Review of a minibinder against small subunit processome component 20 homolog

The starting design is a helical minibinder of 94 residues that rests its second and third helices against a largely helical surface of the target. That target is the small subunit processome component 20 homolog of Cacopsylla melanoneura, or possibly one domain of it.

Target sequence: MCFNWLAALAVKLSADELQSIALSALAPLVREMGTTEEKYADIRQAASEAANYYKKRLGSEVYLKLVATLQQRQDVRKAARKKERAQELIKNPQTAAKRKITKQLKRKEQKKKKMEIIKMKNKHKVK

Starting binder sequence: HRERERRERERVKRRIERLIRFLERVIRLLSDSDDPRDRILVKVLEIFREYLKPMRNDENMSARSAYMSMRDMLWFIRDLDPELYRMFIRFMRQ

Predicted structure:
């Protein structure tokens, strides 16, 4: 089943370790559990089964707070995408081209910073 | 269509094997780290390896399901260590 590795994390990690990664682990599960289409019913069930491991380890109160946080993030992201698409349809094609160029330059800068971090990370792992 | 399915399964197997090789390399590099975040990463990567190894020859798993699992694992790495994620993506393209 495509979520068994997430269930394994819930079983094998300590309580502290699990709490540190729980939000990231639950994100794909909550996303799939939120689908309504009949064709995704098997995936929804698999996600629910994996999520139950997190509920058992974290307790119902913590689990529900994390799920609520993830659902709120998803709702905010959907609203932002809808607003962005509406603005894009109204805006001039030249504006879209300028945004693409700016994004490309920002991406290049981020790559340079990340390569410096990777080099430092590799050197720091001495043995 | 049987030939197409065979070729697709072979491509998936090669992708899984490539991911496993890089996982093993990263696990070795991080195993000596005192950083608690790296210790959690090692446990996560070891679990990914355990899950991926039987997937290589799992005839009951579709190619799509295997690609989705690998993608979700890589996105999980992205959440924990974005720089490591970028290393994984670059290695997987080679």
């Amino acid at each position: 089943m495509c979520f068994n590795w997430l269930a394994a994390l819930a079983v094998k990690l300590s309580a502290d370790e699990l709490q540190s990664i729980a939000l990231s682990a639950l994100a794909p599960l909550v996303r799939e559990m939120g689908t309504t289409e009949e064709k995704y019913a098997d995936i929804r069930q698999a996600a629910s089964e994996a999520a139950n491991y997190y509920k058992k380890r974290l307790g119902s109160e913590v689990y529900l707070k994390l799920v609520a946080t993830l659902q709120q993030r998803q709702d905010v992201r959907k609203a932002a995408r809808k607003k962005e698409r509406a603005q894009e349809l109204i805006k001039n094609p030249q504006t879209a081209a300028k945004r693409k160029i700016t994004k490309q330059l920002k991406r290049k800068e981020q790559k340079k910073k990340k390569m410096e971090i990777i080099k430092m990370k590799n050197k720091h792992k001495v043995k | 269509h049987r030939e197409r399915e065979r070729r697709e399964r072979e491509r998936v197997k090669r992708r899984i094997e490539r991911l496993i090789r890089f996982l093993e390399r990263v696990i070795r590099l991080l195993s000596d780290s005192d950083d608690p975040r790296d210790r959690i990463l090692v446990k996560v990567l070891e679990i990914f390896r355990e899950y991926l190894k039987p997937m290589r020859n799992d005839e009951n798993m579709s190619a799509r399901s295997a690609y989705m699992s690998m993608r979700d694992m890589l996105w999980f790495i992205r959440d924990l260590d974005p720089e490591l994620y970028r290393m994984f993506i670059r290695f997987m393209r080679q």

All structures here are computed, not measured, and each outcome reflects how a structure prediction model rates that variant's interface.

On binder helix 2, I40, K43, V44, I47, F48 and Y51 cover the target from N4 to E17. Binder K43 and E50 form salt bridges with target E17 and K12, respectively. On helix 3, binder M73 meets target W5, binder F76 spans target W5, L9, I21, S24 and A25, and binder D79 and L80 lie against target S24 and I21.

1. With L80G, in binder helix 3, the modelled interface deteriorates. The leucine rests on target I21, whereas glycine only grazes target S24. The binder moves, gaining contacts with target P28 and E32 but losing its contact with target A8 and the salt bridge to target K12. Lost nonpolar packing is a likely cause, perhaps together with glycine's weak preference for helices.

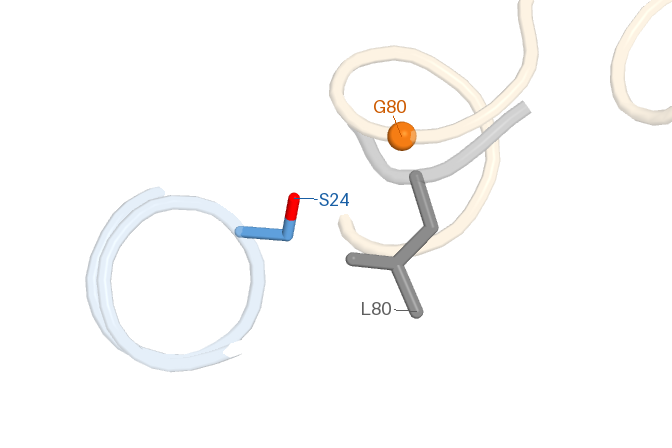
L80G near target S24, with the old binder overlaid on the new pose, the old side chain in gray, the new residue in orange and the target in blue. Dashes in these pictures mark polar contacts in a single prediction; the text goes by what most predictions agree on, which may be fewer bonds.

2. E83W, in binder helix 4, ranks lower than the starting design. Neither side chain keeps a consistent hold on the target. The binder changes position, but the contacts do not explain the decline.

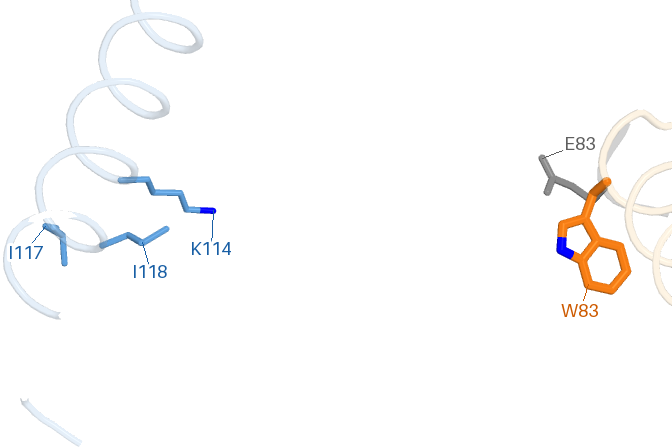
E83W with target K114, I117 and I118.

3. Combining E50Q and Y51Q in helix 2 leaves the ranking about level, so the starting design stays. Binder Q50 replaces the salt bridge to target K12 with a hydrogen bond. Binder Q51 gives up the tyrosine's hydrogen bond to the target M1 backbone and its contact with target N4, and lies against target W5 and A8. Neither original polar interaction appears essential.

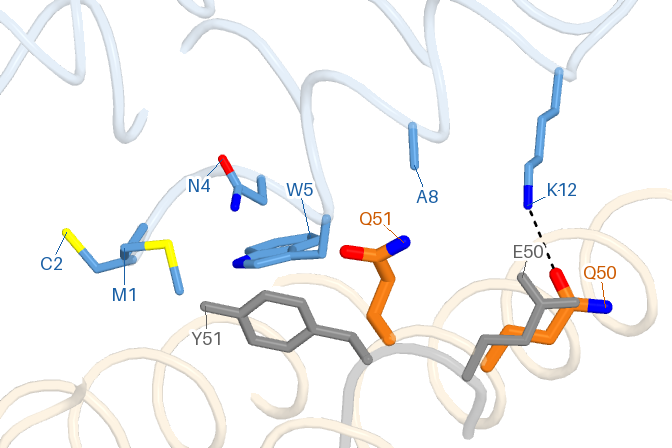
E50Q and Y51Q with target M1, C2, N4, W5, A8 and K12.

4. M73N, D81I and R86H together are predicted to impair binding severely. The model can no longer place the binder reliably. Of the original residues, only binder M73 touches the target, at W5. A polar asparagine may be a poor partner for that large aromatic ring, although the loop and helix 4 mutations could also contribute.

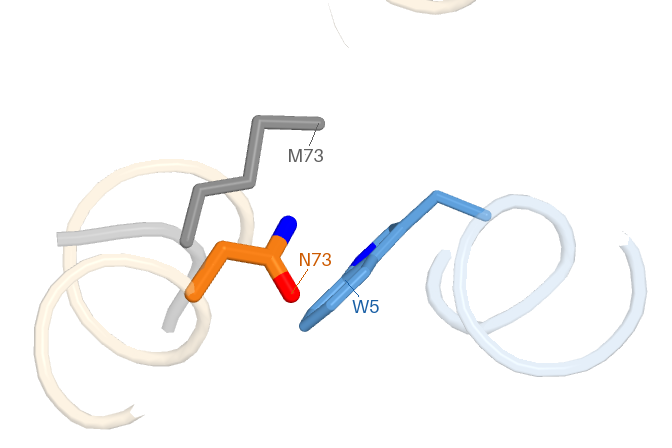
M73N beside target W5, with the variant overlaid on the earlier design's pose.

5. E50Q paired with E83W ranks lower than the starting design. Binder Q50 again hydrogen-bonds to target K12, and this time binder W83 reaches target I117. Both variants carrying W83 fall behind, which points to the tryptophan despite its added nonpolar contact.

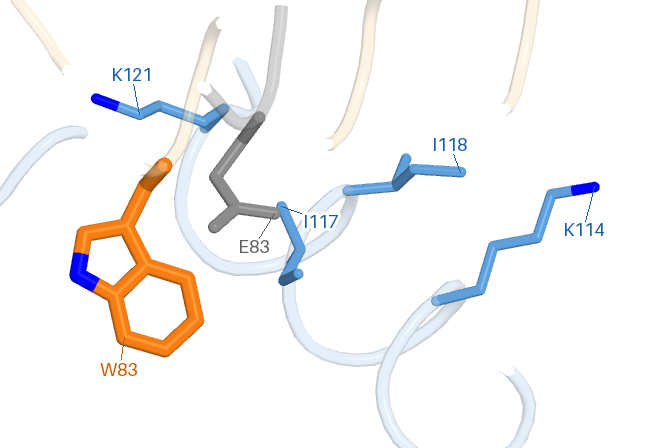
E83W with target K114, I117, I118 and K121.

6. S69G, in helix 3, makes little difference to predicted binding and is not kept. The serine only brushes target C2, and glycine has no lasting contact, so there seems to be little to lose in this pose.

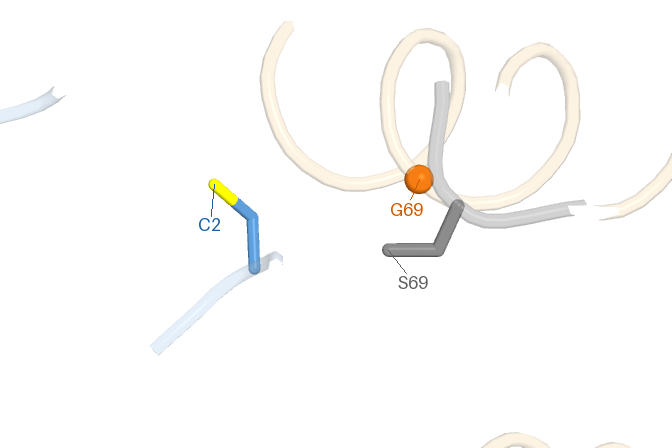
S69G near target C2.

7. With Y51V the modelled interface improves, and this becomes the best design so far. Valine stays against target W5 while giving up target M1 and N4. As the binder resettles, its I47 reaches target L13, its F48 target L9 and its D72 target W5, while the salt bridge to target K12 disappears. A compact nonpolar side chain may seat helix 2 better on the target's leucines, which would also fit the lack of gain with glutamine in step 3.

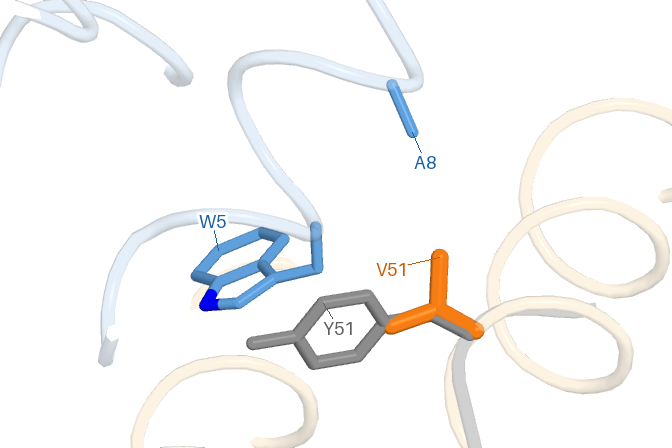
Y51V with target W5 and A8, the old binder overlaid on the new pose.

8. Adding L23F and P36R is predicted to improve binding, and both are carried forward. Binder position 23, in helix 1, has no regular partner on the target before or after. Binder R36, in helix 2, comes just within reach of target D16, E17 and S20, which the proline did not engage. Positive charge near the acidic pair may help, as may altered packing within the binder, but the two mutations cannot be separated.

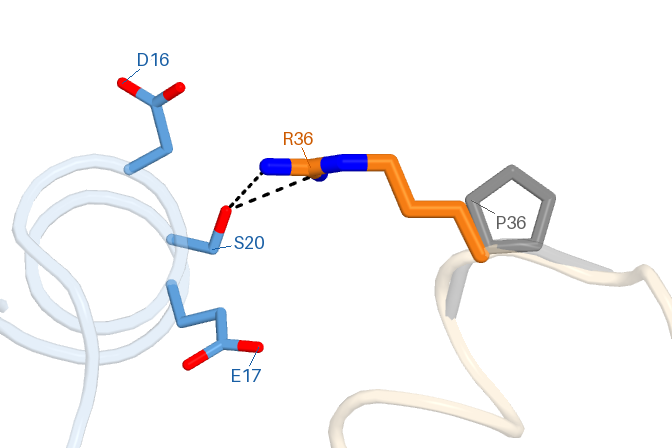
P36R near target D16, E17 and S20, the old binder overlaid on the new pose.

9. The combination of I47W, M73I and R90Q ranks far lower than the best design so far. Binder I47 fits among target A8, L9, K12 and L13. Tryptophan loses target L13 and adds contact with target W5, including a hydrogen bond to its backbone, while binder F76 trades target L9 for L6. Binder I73 still meets target W5, and position 90 remains outside the interface. An oversized ring at position 47 is a plausible cause, though it is not tested alone.

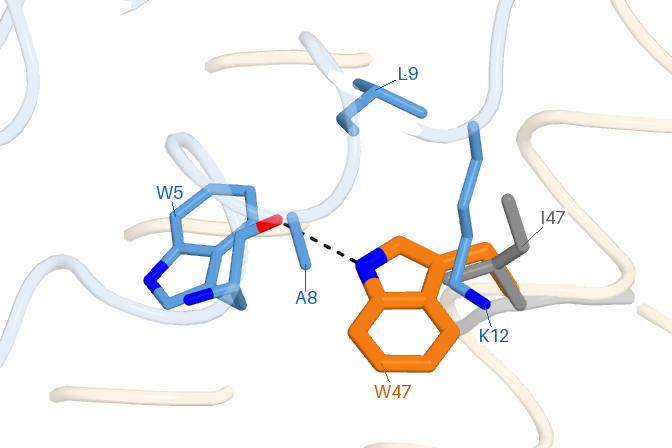
I47W among target W5, A8, L9 and K12, the old binder overlaid on the new pose.

10. Under L30I and I40V the modelled interface holds about level, and neither is kept. Binder position 30 does not engage the target, and valine at position 40 touches target E17 as isoleucine does. Binder D79 gains a hydrogen bond to target S24 while binder K43 leaves target L13, changes that may offset each other.

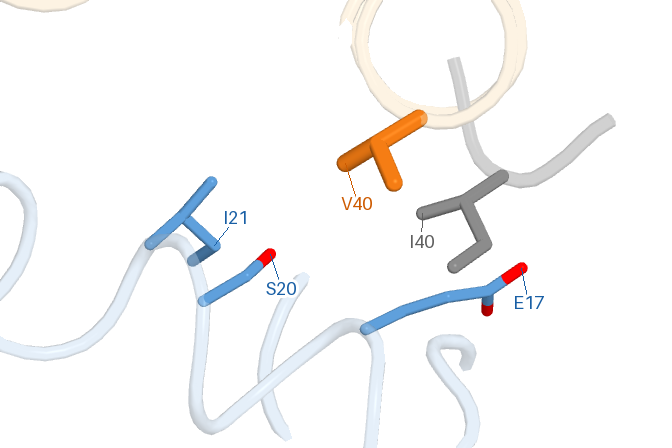
I40V with target E17, S20 and I21.

11. S65Q, in helix 3, ranks about the same and is set aside. The serine's faint contact with target C2 goes, and glutamine finds no stable replacement, suggesting that this position contributes little.

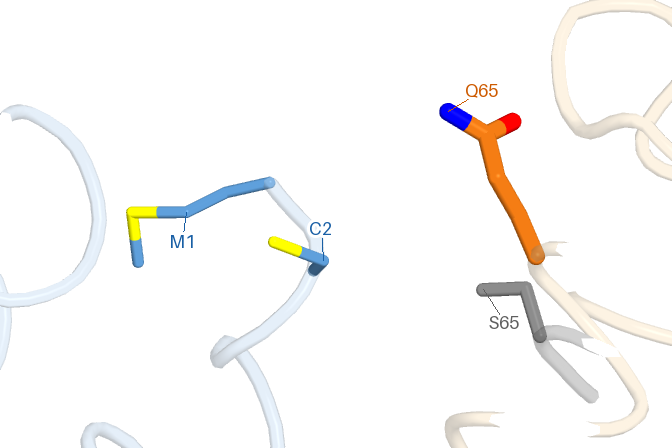
S65Q near target M1 and C2.

12. With I47R and V51A, both in helix 2, the modelled interface deteriorates sharply. No dependable bound arrangement emerges, so the new contacts are unknown. Arginine would put a positive charge among target A8, L9 and L13 and beside target K12, while alanine would offer less surface to target W5. Either or both could account for the loss.

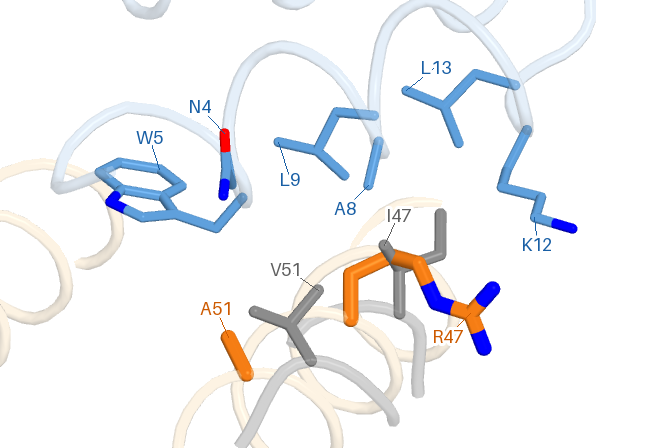
I47R and V51A with target N4, W5, A8, L9, K12 and L13.

13. H1S, L52A and M73V together rank higher, giving a new best design so far. Binder A52 touches target W5, which the leucine did not, and binder V73 retains the methionine's contact with that ring. Binder F23 and M55 also join it as D72 and F76 withdraw, and binder R64 gains a hydrogen bond to the target K39 backbone. Binder position 1 stays out of contact. The smaller side chains may let target W5 settle further between the binder's helices, though no single mutation can be credited.

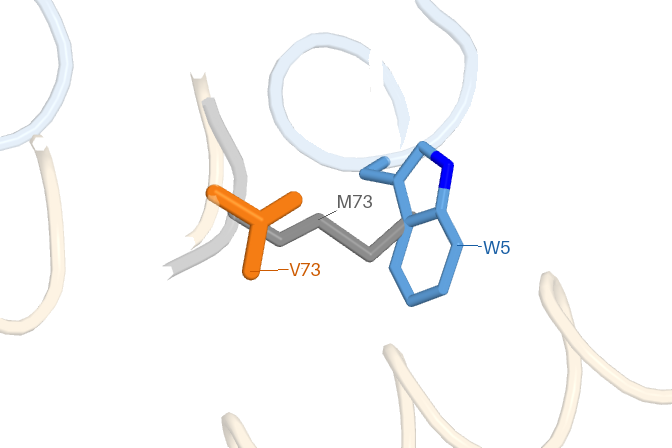
M73V beside target W5, the old binder overlaid on the new pose.

14. S65D leaves predicted binding essentially unchanged and is not adopted. The serine now has no consistent target partner, while aspartate lies near the similarly charged target D42. Any repulsion appears too weak to matter.

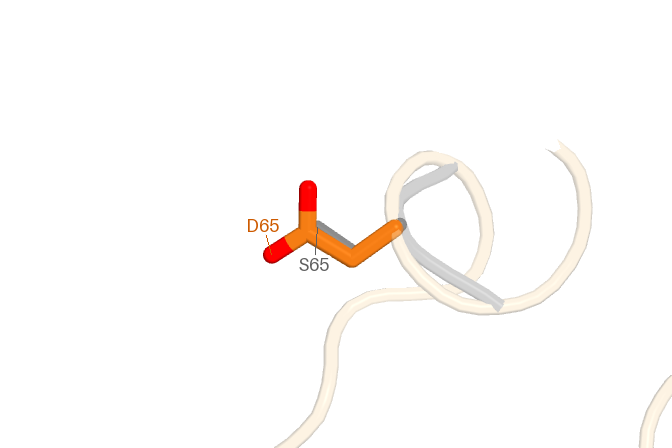
S65D with the old binder overlaid on the new pose and no target residue close enough to draw.

15. L80F ranks level with the best design so far, which stays in place. Phenylalanine covers target I21 and S24, just as leucine does. Binder R36 gains a hydrogen bond to target S20, and binder R71 loses a salt bridge to target E32. The site seems to accept extra bulk without rewarding it.

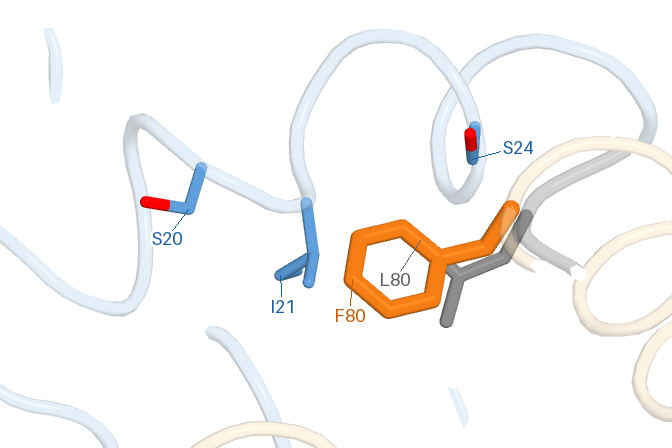
L80F with target S20, I21 and S24.

16. With L80Y the modelled interface is neither better nor worse, and leucine is retained. Tyrosine also lies against target I21 and S24. Binder R36 bonds to target S20 and binder S69 meets target W5, while binder F76 loses target L9. Read alongside steps 1 and 15, this suggests that position 80 needs a substantial packing surface whose exact shape matters little.

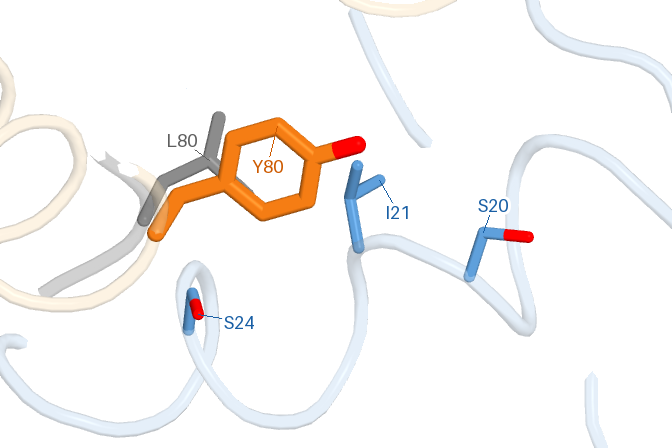
L80Y with target S20, I21 and S24.

17. L19M and R71H bring no clear change in predicted binding and are not carried forward. In binder helix 1, methionine turns a glancing contact with target W5 into a fuller one. In helix 3, histidine loses the arginine's salt bridge to target E32. The effects may cancel, or both may be small.

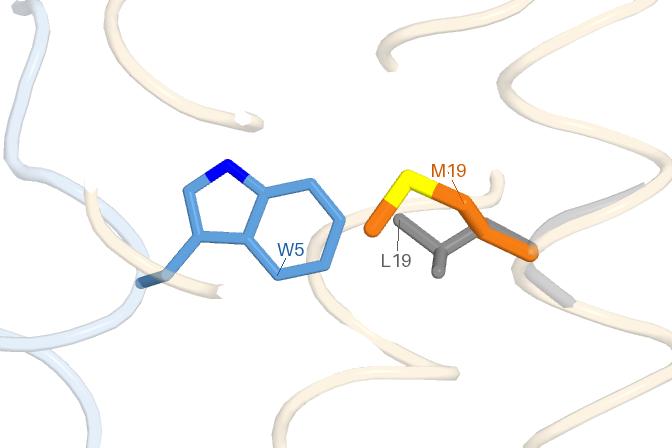
L19M beside target W5, the old binder overlaid on the new pose.

The best design overall comes from step 13 and carries H1S, L23F, P36R, Y51V, L52A and M73V. It ranks far higher than the starting design, and its interface is predicted with confidence.

Final binder sequence: SRERERRERERVKRRIERLIRFFERVIRLLSDSDDRRDRILVKVLEIFREVAKPMRNDENMSARSAYMSMRDVLWFIRDLDPELYRMFIRFMRQ

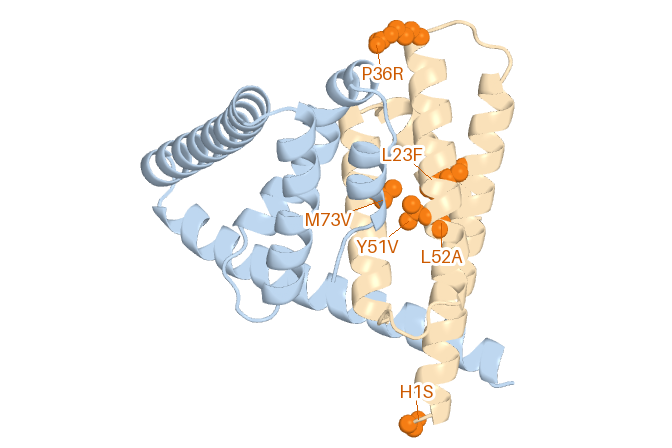
The final complex, with the target in pale blue, the binder in pale orange and side chains that differ from the start as orange spheres.

The predictions favor a nonpolar pocket around target W5, formed here by binder F23, F48, V51, A52, M55 and V73, with compact side chains at positions 51, 52 and 73. Beside it, binder V44 and I47 cover the target's L9 region, and binder F76 spans target L6, L9, I21, S24 and A25. Leucine, phenylalanine and tyrosine serve about equally at binder position 80. Binder M68 and W75 extend the packing to target I43, P28 and R31.

Around this core, binder K43, R64 and D79 form modelled salt bridges with target E17, D42 and R73, respectively, though none is tested directly. The bridges from binder positions 50 and 71 appear dispensable, and position 65 accepts different polar residues.

The predictions argue against glycine at binder position 80 and tryptophan at 83. With less certainty, because these mutations come in combinations, they also disfavor a bulky or charged residue at 47, a polar one at 73, and trimming 51 to alanine. At those three positions they favor modest, branched, nonpolar side chains: isoleucine at 47 and valine at 51 and 73.